# Reworking a minibinder against GL24451

The binder covers a mostly helical surface of GL24451, a protein from the pseudoobscura subgroup. Methionines, leucines and other nonpolar residues form the middle of this patch, with charged side chains and short loops around its edge.

Target: MSMDIRYMTKSWRSFVCKGRTAMKSICHLRKLISDAEYRLNNLHNERGLRTGDKQIRVLNERLANPMATMKMILDKLLIIRDKTCQYLSTTRMCMDDEILCNYEITPNLRTPQLLEILEFLRSRFDPEWEVKEMVVLALDNIGSAEDMEMLIDAWGNCRHAGGEEFSQKLNEYLDALMGNH

Starting minibinder: LLEIFLAKFERYMKIFEEDDDDDDDDDDDDDDEIRRIKRKFRKQSEKYKKQLERPLGKGDPDSAKEIIRIALKFLLAFMEYRGQLRKAKRRRRR

Predicted starting complex, target first:
């Protein structure tokens, strides 16, 4: 259980980092497309227009991979969030059972302590996933340089499920429950 | 898609309004930091609500993009507000 929780938080951070890299690729490609479209608008011969159109088509084809990567990452983050919800739901059911409500999972981890950890994780992953869902949805619809700067910042902003505050509190829970006496 | 963003805007505005109304009259435990956090977000929420009025009356693609930008900025501000409020309340309850 504690190894799964550590794996989930490490995986979350890893996927957010990969998503930031993919978003920077999207930003770069959209800049290249914008520049190519500007050059195409200044061309007056048929050969130049066909070459410019081909260049833009190739760039849009290249954009598909990092866009698909962002959608895959969002699905992976959803799996982490949903697993947390599943563990939380199961643990809440155990709290209603006369035998399981204070079951010793490990020497220093009983059912109420596990519930506290899972409620903490859910309280942090839910709002983070919601922001990231909106960023990915917005990527299909806005994409100016200013828009991309806002979206990259929003994606990387881990106010709830990242950063030093989150890591410190998570470690405090895990240390207390793992029996670091 | 635009409907999803507007639904989120409305939902979180309602949550804030309920939270703000509940704390105004009866919470003597609020310190100056919590009141400042709420006041800051109240100003931001009113600003975003007003900014949304113009593009909502139009149906063109540029107005739809502006609605998405405004709704996303509001969501980010709301999430910051909730984070700051959580931290301030935890320090007080110690």
């Amino acid at each position: 259980m504690s190894m799964d929780i550590r794996y989930m938080t490490k995986s979350w951070r890893s996927f957010v980092c990969k998503g930031r890299t993919a978003m920077k690729s999207i930003c770069h490609l959209r800049k290249l497309i914008s520049d190519a479209e500007y050059r195409l608008n200044n061309l007056h011969n048929e050969r130049g227009l066909r070459t410019g159109d081909k260049q833009i088509r190739v760039l849009n084809e290249r954009l598909a991979n990092p866009m698909a990567t962002m959608k895959m990452i969002l699905d992976k983050l959803l799996i982490i969030r949903d697993k947390t919800c599943q563990y939380l739901s199961t643990t809440r059911m155990c709290m209603d059972d006369e035998i399981l409500c204070n079951y010793e999972i490990t020497p220093n981890l009983r059912t109420p302590q596990l519930l506290e950890i899972l409620e903490f994780l859910r309280s942090r992953f839910d709002p983070e996933w919601e922001v990231k869902e909106m960023v990915v949805l917005a990527l299909d619809n806005i994409g100016s340089a200013e828009d991309m700067e806002m979206l990259i910042d929003a994606w990387g902003n881990c106010r709830h499920a990242g950063g030093e505050e989150f890591s410190q509190k998570l470690n405090e829970y895990l240390d207390a429950l793992m029996g670091n006496h | 898609l635009l409907e999803i963003f507007l639904a989120k805007f409305e939902r979180y505005m309602k949550i804030f309004e309920e939270d703000d109304d509940d704390d105004d009259d009866d919470d003597d435990d609020d310190d100056d930091e919590i009141r400042r956090i709420k006041r800051k977000f109240r100003k931001q929420s009113e600003k975003y609500k007003k900014q949304l009025e113009r593009p909502l009356g139009k149906g063109d693609p540029d107005s739809a993009k502006e609605i998405i930008r405004i709704a996303l900025k509001f969501l980010l501000a709301f999430m910051e507000y909730r984070g700051q409020l959580r931290k301030a309340k935890r320090r007080r309850r110690r």

The binder meets this surface with helices 1 and 3. It has 94 residues, so every higher number below belongs to the target. All structures are modelled, and every verdict on binding comes from a prediction of the interface, not from an experiment. Each design is made from the current lead and compared with it, beginning with the starting sequence.

## Y12E, K73V, L75E and L76Y

Y12 hydrogen-bonds to E130, while K73 rests on M150, L75 on V131 and M134, and L76 on A154. The set is computed to be strongly unfavorable, leaving no reliable binding pose. New acids beside E130 and the nonpolar patch are plausible causes, though no swap is isolated.

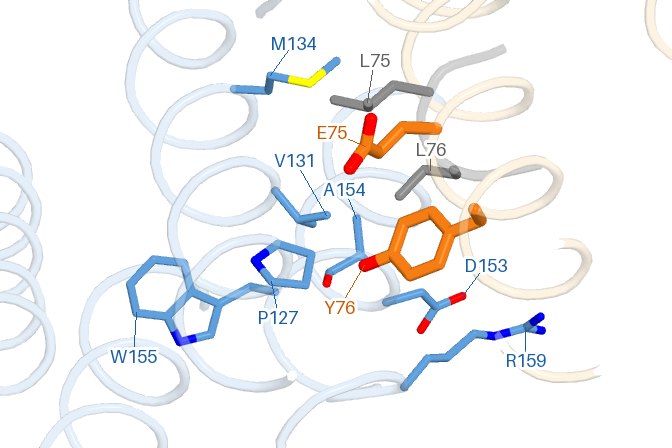
L76Y and L75E near the target's V131, M134 and A154, with old side chains gray, new ones orange and target residues blue. These views use one predicted model apiece and draw its polar contacts as dashes; the description keeps to bonds found in a majority of the models.

## E80M

E80, in helix 3, forms a salt bridge with R159. Replacing it is computed to be highly unfavorable. Methionine finds no lasting partner, and contacts as distant as the K8 bridge to E130 disappear. The acid probably helps anchor the whole binder.

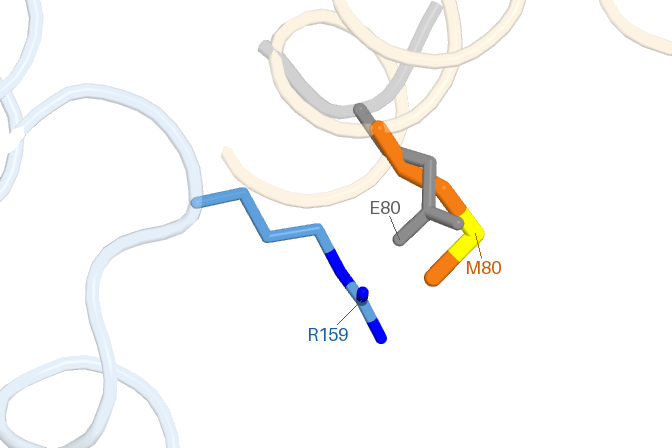
E80M beside the target's R159.

## E17Q

E17 sits in helix 1 without steady target contact. The swap is computed to be neutral, so the lead stands. Glutamine also stays out of the interface.

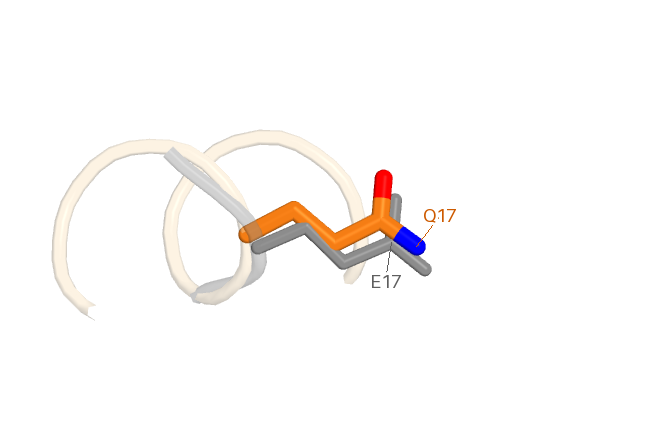
E17Q, with no target residue close enough to draw.

## L1A, Y12F, L75F and L76M

L1 lies against L137 and N141, Y12 bonds to E130, L75 covers V131 and M134, and L76 meets A154. Together these swaps are computed to make little difference and are not kept. A1 retains L137, F75 retains M134 and M76 retains A154, while F12 touches E130 without a hydrogen bond. Preserving nonpolar character may explain the tolerance.

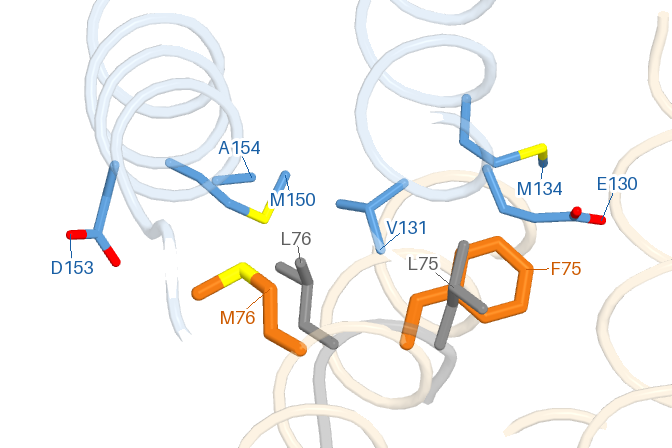
L76M and L75F near the target's V131, M134 and A154.

## Y12I, M79K, R82Q and R90Q

Y12 bonds to E130, and M79 sits on P127 and V131 with a backbone hydrogen bond to H160. R82 grazes H160, and R90 pairs with E165. This combination is computed to be unfavorable. K79 gains a salt bridge to E130, but I12 loses contact and Q90 gives up the E165 bridge, losses that may outweigh the gain.

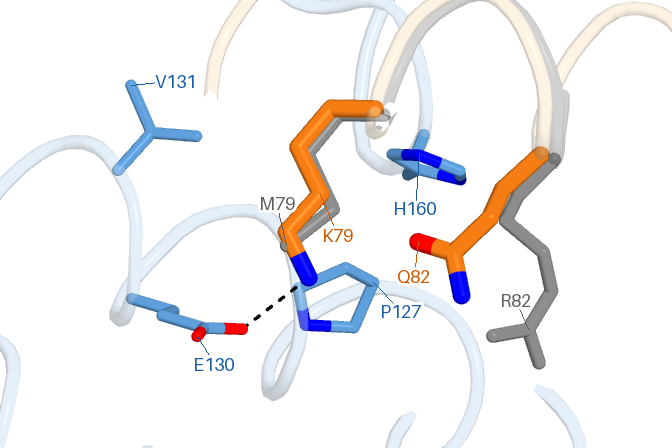
M79K and R82Q near the target's P127, E130, V131 and H160.

## L76F, E80V, R86I and R90S

L76 touches A154, E80 pairs with R159, R86 lies along R124 and bonds to H160, and R90 pairs with E165. The computed effect is severely unfavorable, and the binder's placement becomes uncertain. Stripping several polar links at once is a likely cause, consistent with E80M.

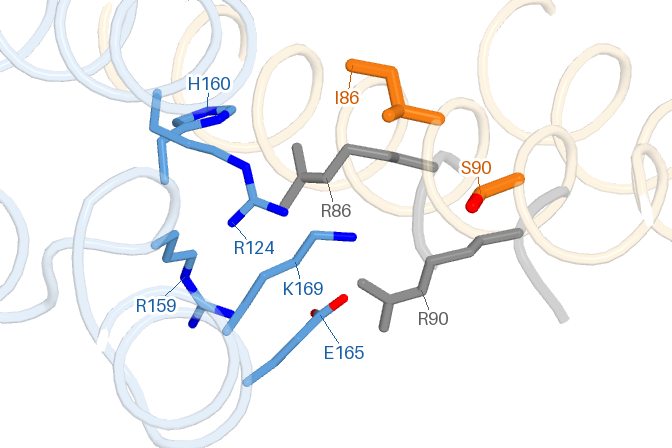
R86I and R90S near the target's R124, H160 and E165.

## I4F, R11K, M79H and G83R

I4 rests on M134 and L137, and M79 on P127 and V131 while its backbone bonds to H160. R11 only brushes E130, as G83 does H160. The design is computed to be favorable and becomes the current lead, carrying all four swaps forward.

F4 extends its packing to E133, and H79 keeps P127, V131 and a hydrogen bond to H160. R83 bonds to N157 and lies against R159 despite their like charges, while K11 has no steady partner. Broader coverage at both ends of the site may explain the gain, but the credit cannot be divided.

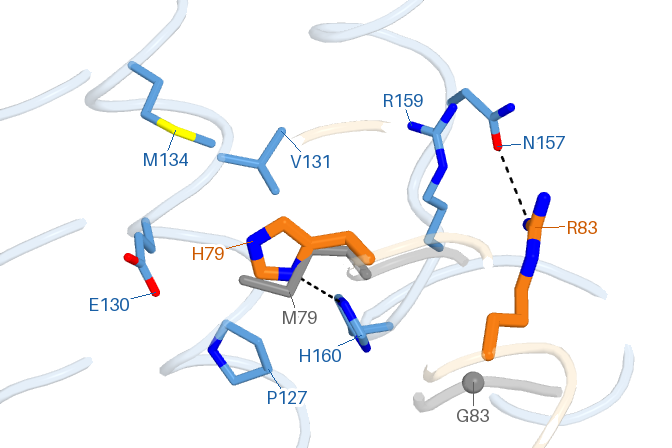
M79H and G83R near the target's P127, V131, N157, R159 and H160.

## R69N, H79L, R83D and R86W

R69 pairs with D147 and touches I142. H79 and R86 hydrogen-bond to H160, and R83 to N157. Changing them is computed to be very unfavorable. The binder shifts, with N69 on M150, L79 on P127, W86 on F120 and D83 out of contact. The lost polar links probably held helix 3 in register.

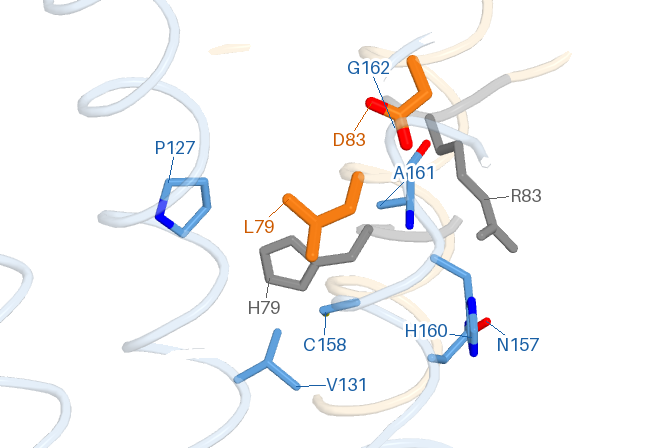
H79L and R83D near the target's P127, V131, N157 and H160.

## L1I

L1, at the binder's tip, touches L137 and N141. The computed result is essentially unchanged, and leucine stays. Isoleucine, similar in size and chemistry, reaches the same partners.

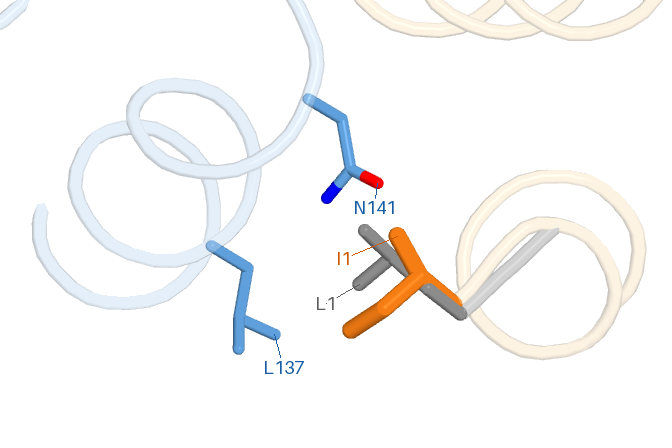
L1I beside the target's L137 and N141.

## K8E, Y12N, R69K and L76A

K8 and Y12 both engage E130, R69 bridges to D147, and L76 now spans M150 and A154. These swaps are computed to be deeply unfavorable, with no dependable pose. E8 could repel E130 and A76 could leave a gap, but their effects are not separated.

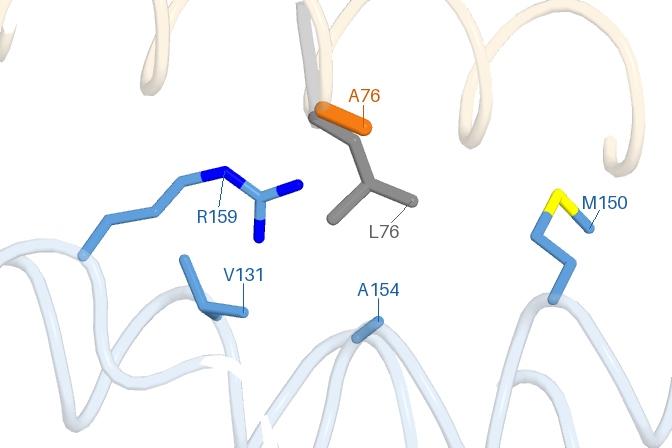
L76A near the target's M150 and A154, with the variant laid onto the earlier design's pose.

## I68F

I68, in helix 3, nestles against N141 and I142. Phenylalanine here is computed to be unfavorable. It keeps both partners, but F5 loses A138 and R69 loses I142. The larger ring probably props its neighbors away from the target.

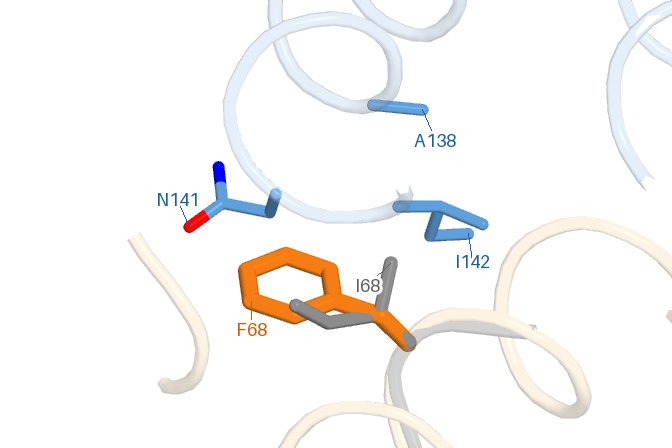
I68F near the target's A138, N141 and I142.

## L76N

L76 lies on M150 and A154. This single swap is computed to be sharply unfavorable. The binder moves, N76 turns to R159 and hydrogen-bonds to H160, and F5 leaves L137 and A138. A polar amide seems a poor match for leucine's nonpolar seat, and the new bond does not appear to compensate.

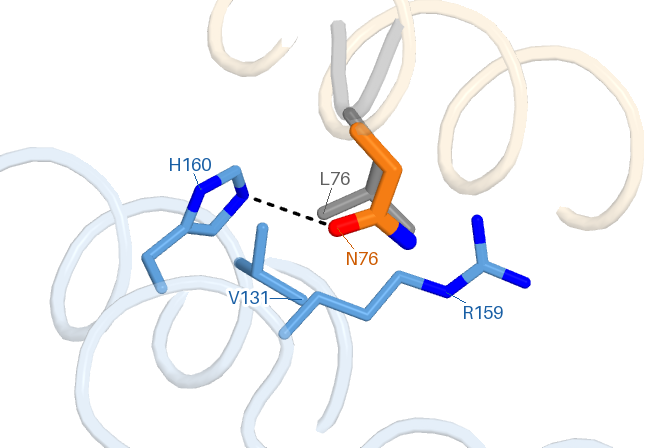
L76N near the target's V131, R159 and H160, with the old binder laid onto the new pose.

## L75G

L75, midway along helix 3, presses on M134. Removing its side chain is computed to be favorable, and G75 joins the current lead. Glycine hardly reaches M134, but Y12 and L72 now pack there, while I68 and R69 lose I142. Glycine usually costs helix stability, yet here the freed space may let neighbors settle around the methionine.

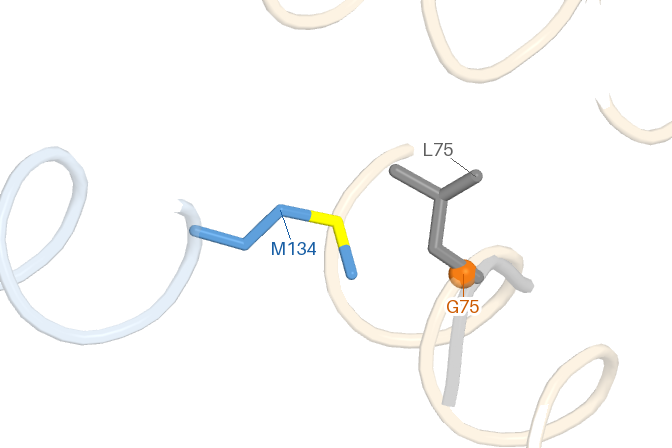
L75G beside the target's M134.

## L1S, D29E, E80D and R82L

L1 touches N141, D29 in helix 2 has no steady partner, E80 pairs with R159, and R82 skims H160. The group is computed to be favorable, so all four swaps enter the current lead.

D80 keeps the salt bridge and also packs against R159, and L82 settles on H160. S1 only grazes N141, and E29 stays clear. R69 regains I142, while L76 trades M150 for R159. A closer fit to the R159 and H160 loop is a possible reason, though no swap is tested alone.

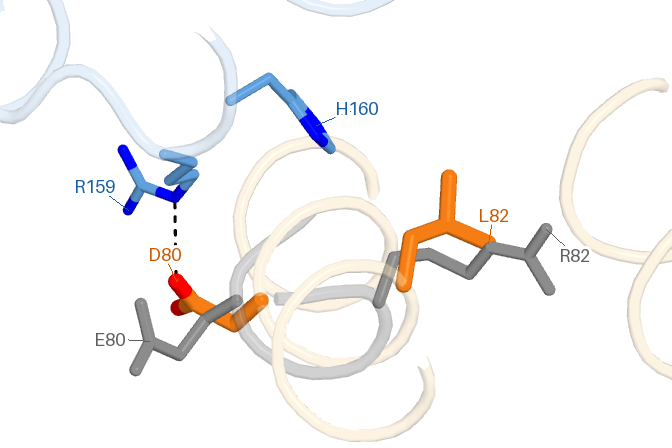
E80D and R82L beside the target's R159 and H160.

## R42K

R42, in helix 2, makes no lasting target contact. Lysine is computed to have no real effect and is not adopted. It keeps the charge and likewise stays off the target.

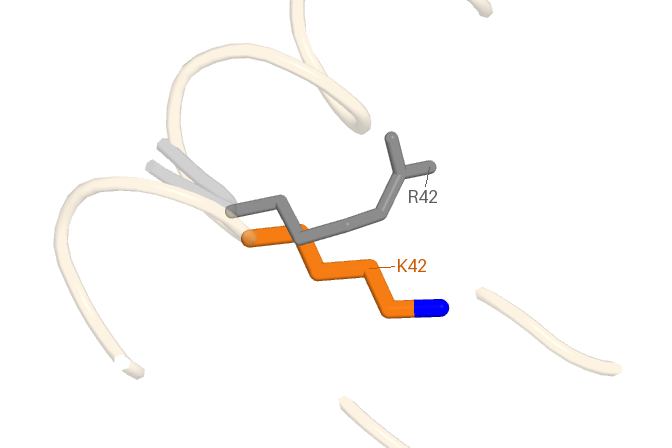
R42K, with no target residue within drawing range.

## E53A

E53 also lies in helix 2, outside the interface. The design is computed to be on a par with the current lead, which remains. Alanine makes no contact either, so this charge seems unimportant for recognition.

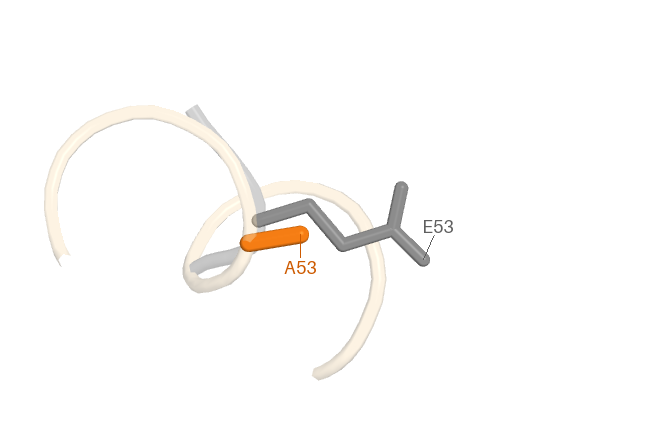
E53A, with no target residue nearby to show.

## Y12V, I68Y, L72F and H79F

Y12 bonds to E130 and touches M134, I68 meets N141, and L72 sits on M150 and L151. H79 covers P127 and V131 and bonds to H160. The outcome is computed to be heavily unfavorable, and no trustworthy pose emerges. Added rings may crowd the interface, echoing I68F, while V12 and F79 lack side-chain hydrogen-bonding groups.

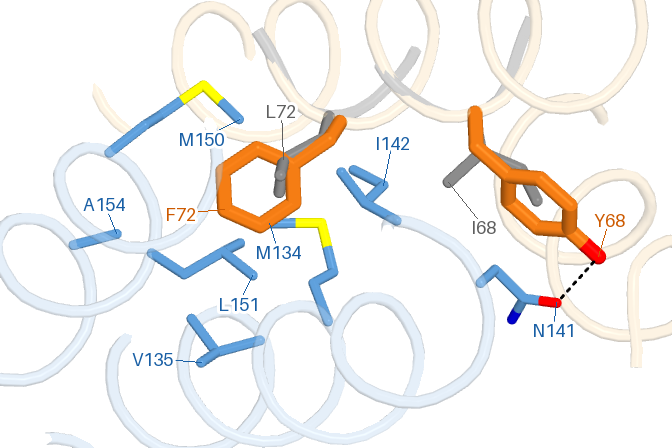
L72F and I68Y near the target's M134, N141, I142, M150 and L151.

## The resulting binder

The best design overall carries L1S, I4F, R11K, D29E, L75G, M79H, E80D, R82L and G83R. Its modelled interface is confident, with predicted binding far better than at the start. In this model, K11 also forms a salt bridge with E130.

Final sequence: SLEFFLAKFEKYMKIFEEDDDDDDDDDDEDDDEIRRIKRKFRKQSEKYKKQLERPLGKGDPDSAKEIIRIALKFGLAFHDYLRQLRKAKRRRRR

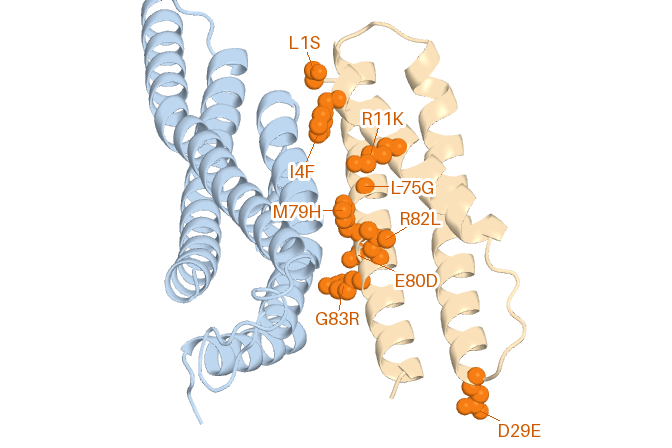
The final complex, with the target pale blue, the binder pale orange and side chains that differ from the start as orange spheres.

## What this target wants from a binder

The predictions favor a nonpolar center that fits without crowding. Binder residues F4 and F5 cover M134 and L137, L72 covers M150 and L151, and L76 rests on A154. Position 76 suits leucine and appears to tolerate methionine. Isoleucine is preferred to phenylalanine at 68, and glycine to leucine at 75.

Around the rim, they favor complementary charges and hydrogen bonds. The clearest case is an acid at binder position 80 facing R159. The best design also sets K8, K11 and Y12 against E130, R69 against D147 and R90 against E165, while H79, L82, R83 and R86 engage the loop from N157 to H160. Evidence for these comes only from modelled contacts and grouped swaps.

The models argue against removing the acid at 80, putting a polar amide at 76, adding an aromatic ring at 68, or discarding several rim contacts together. The swaps tested alone at binder positions 1, 17, 42 and 53 leave predicted binding about the same.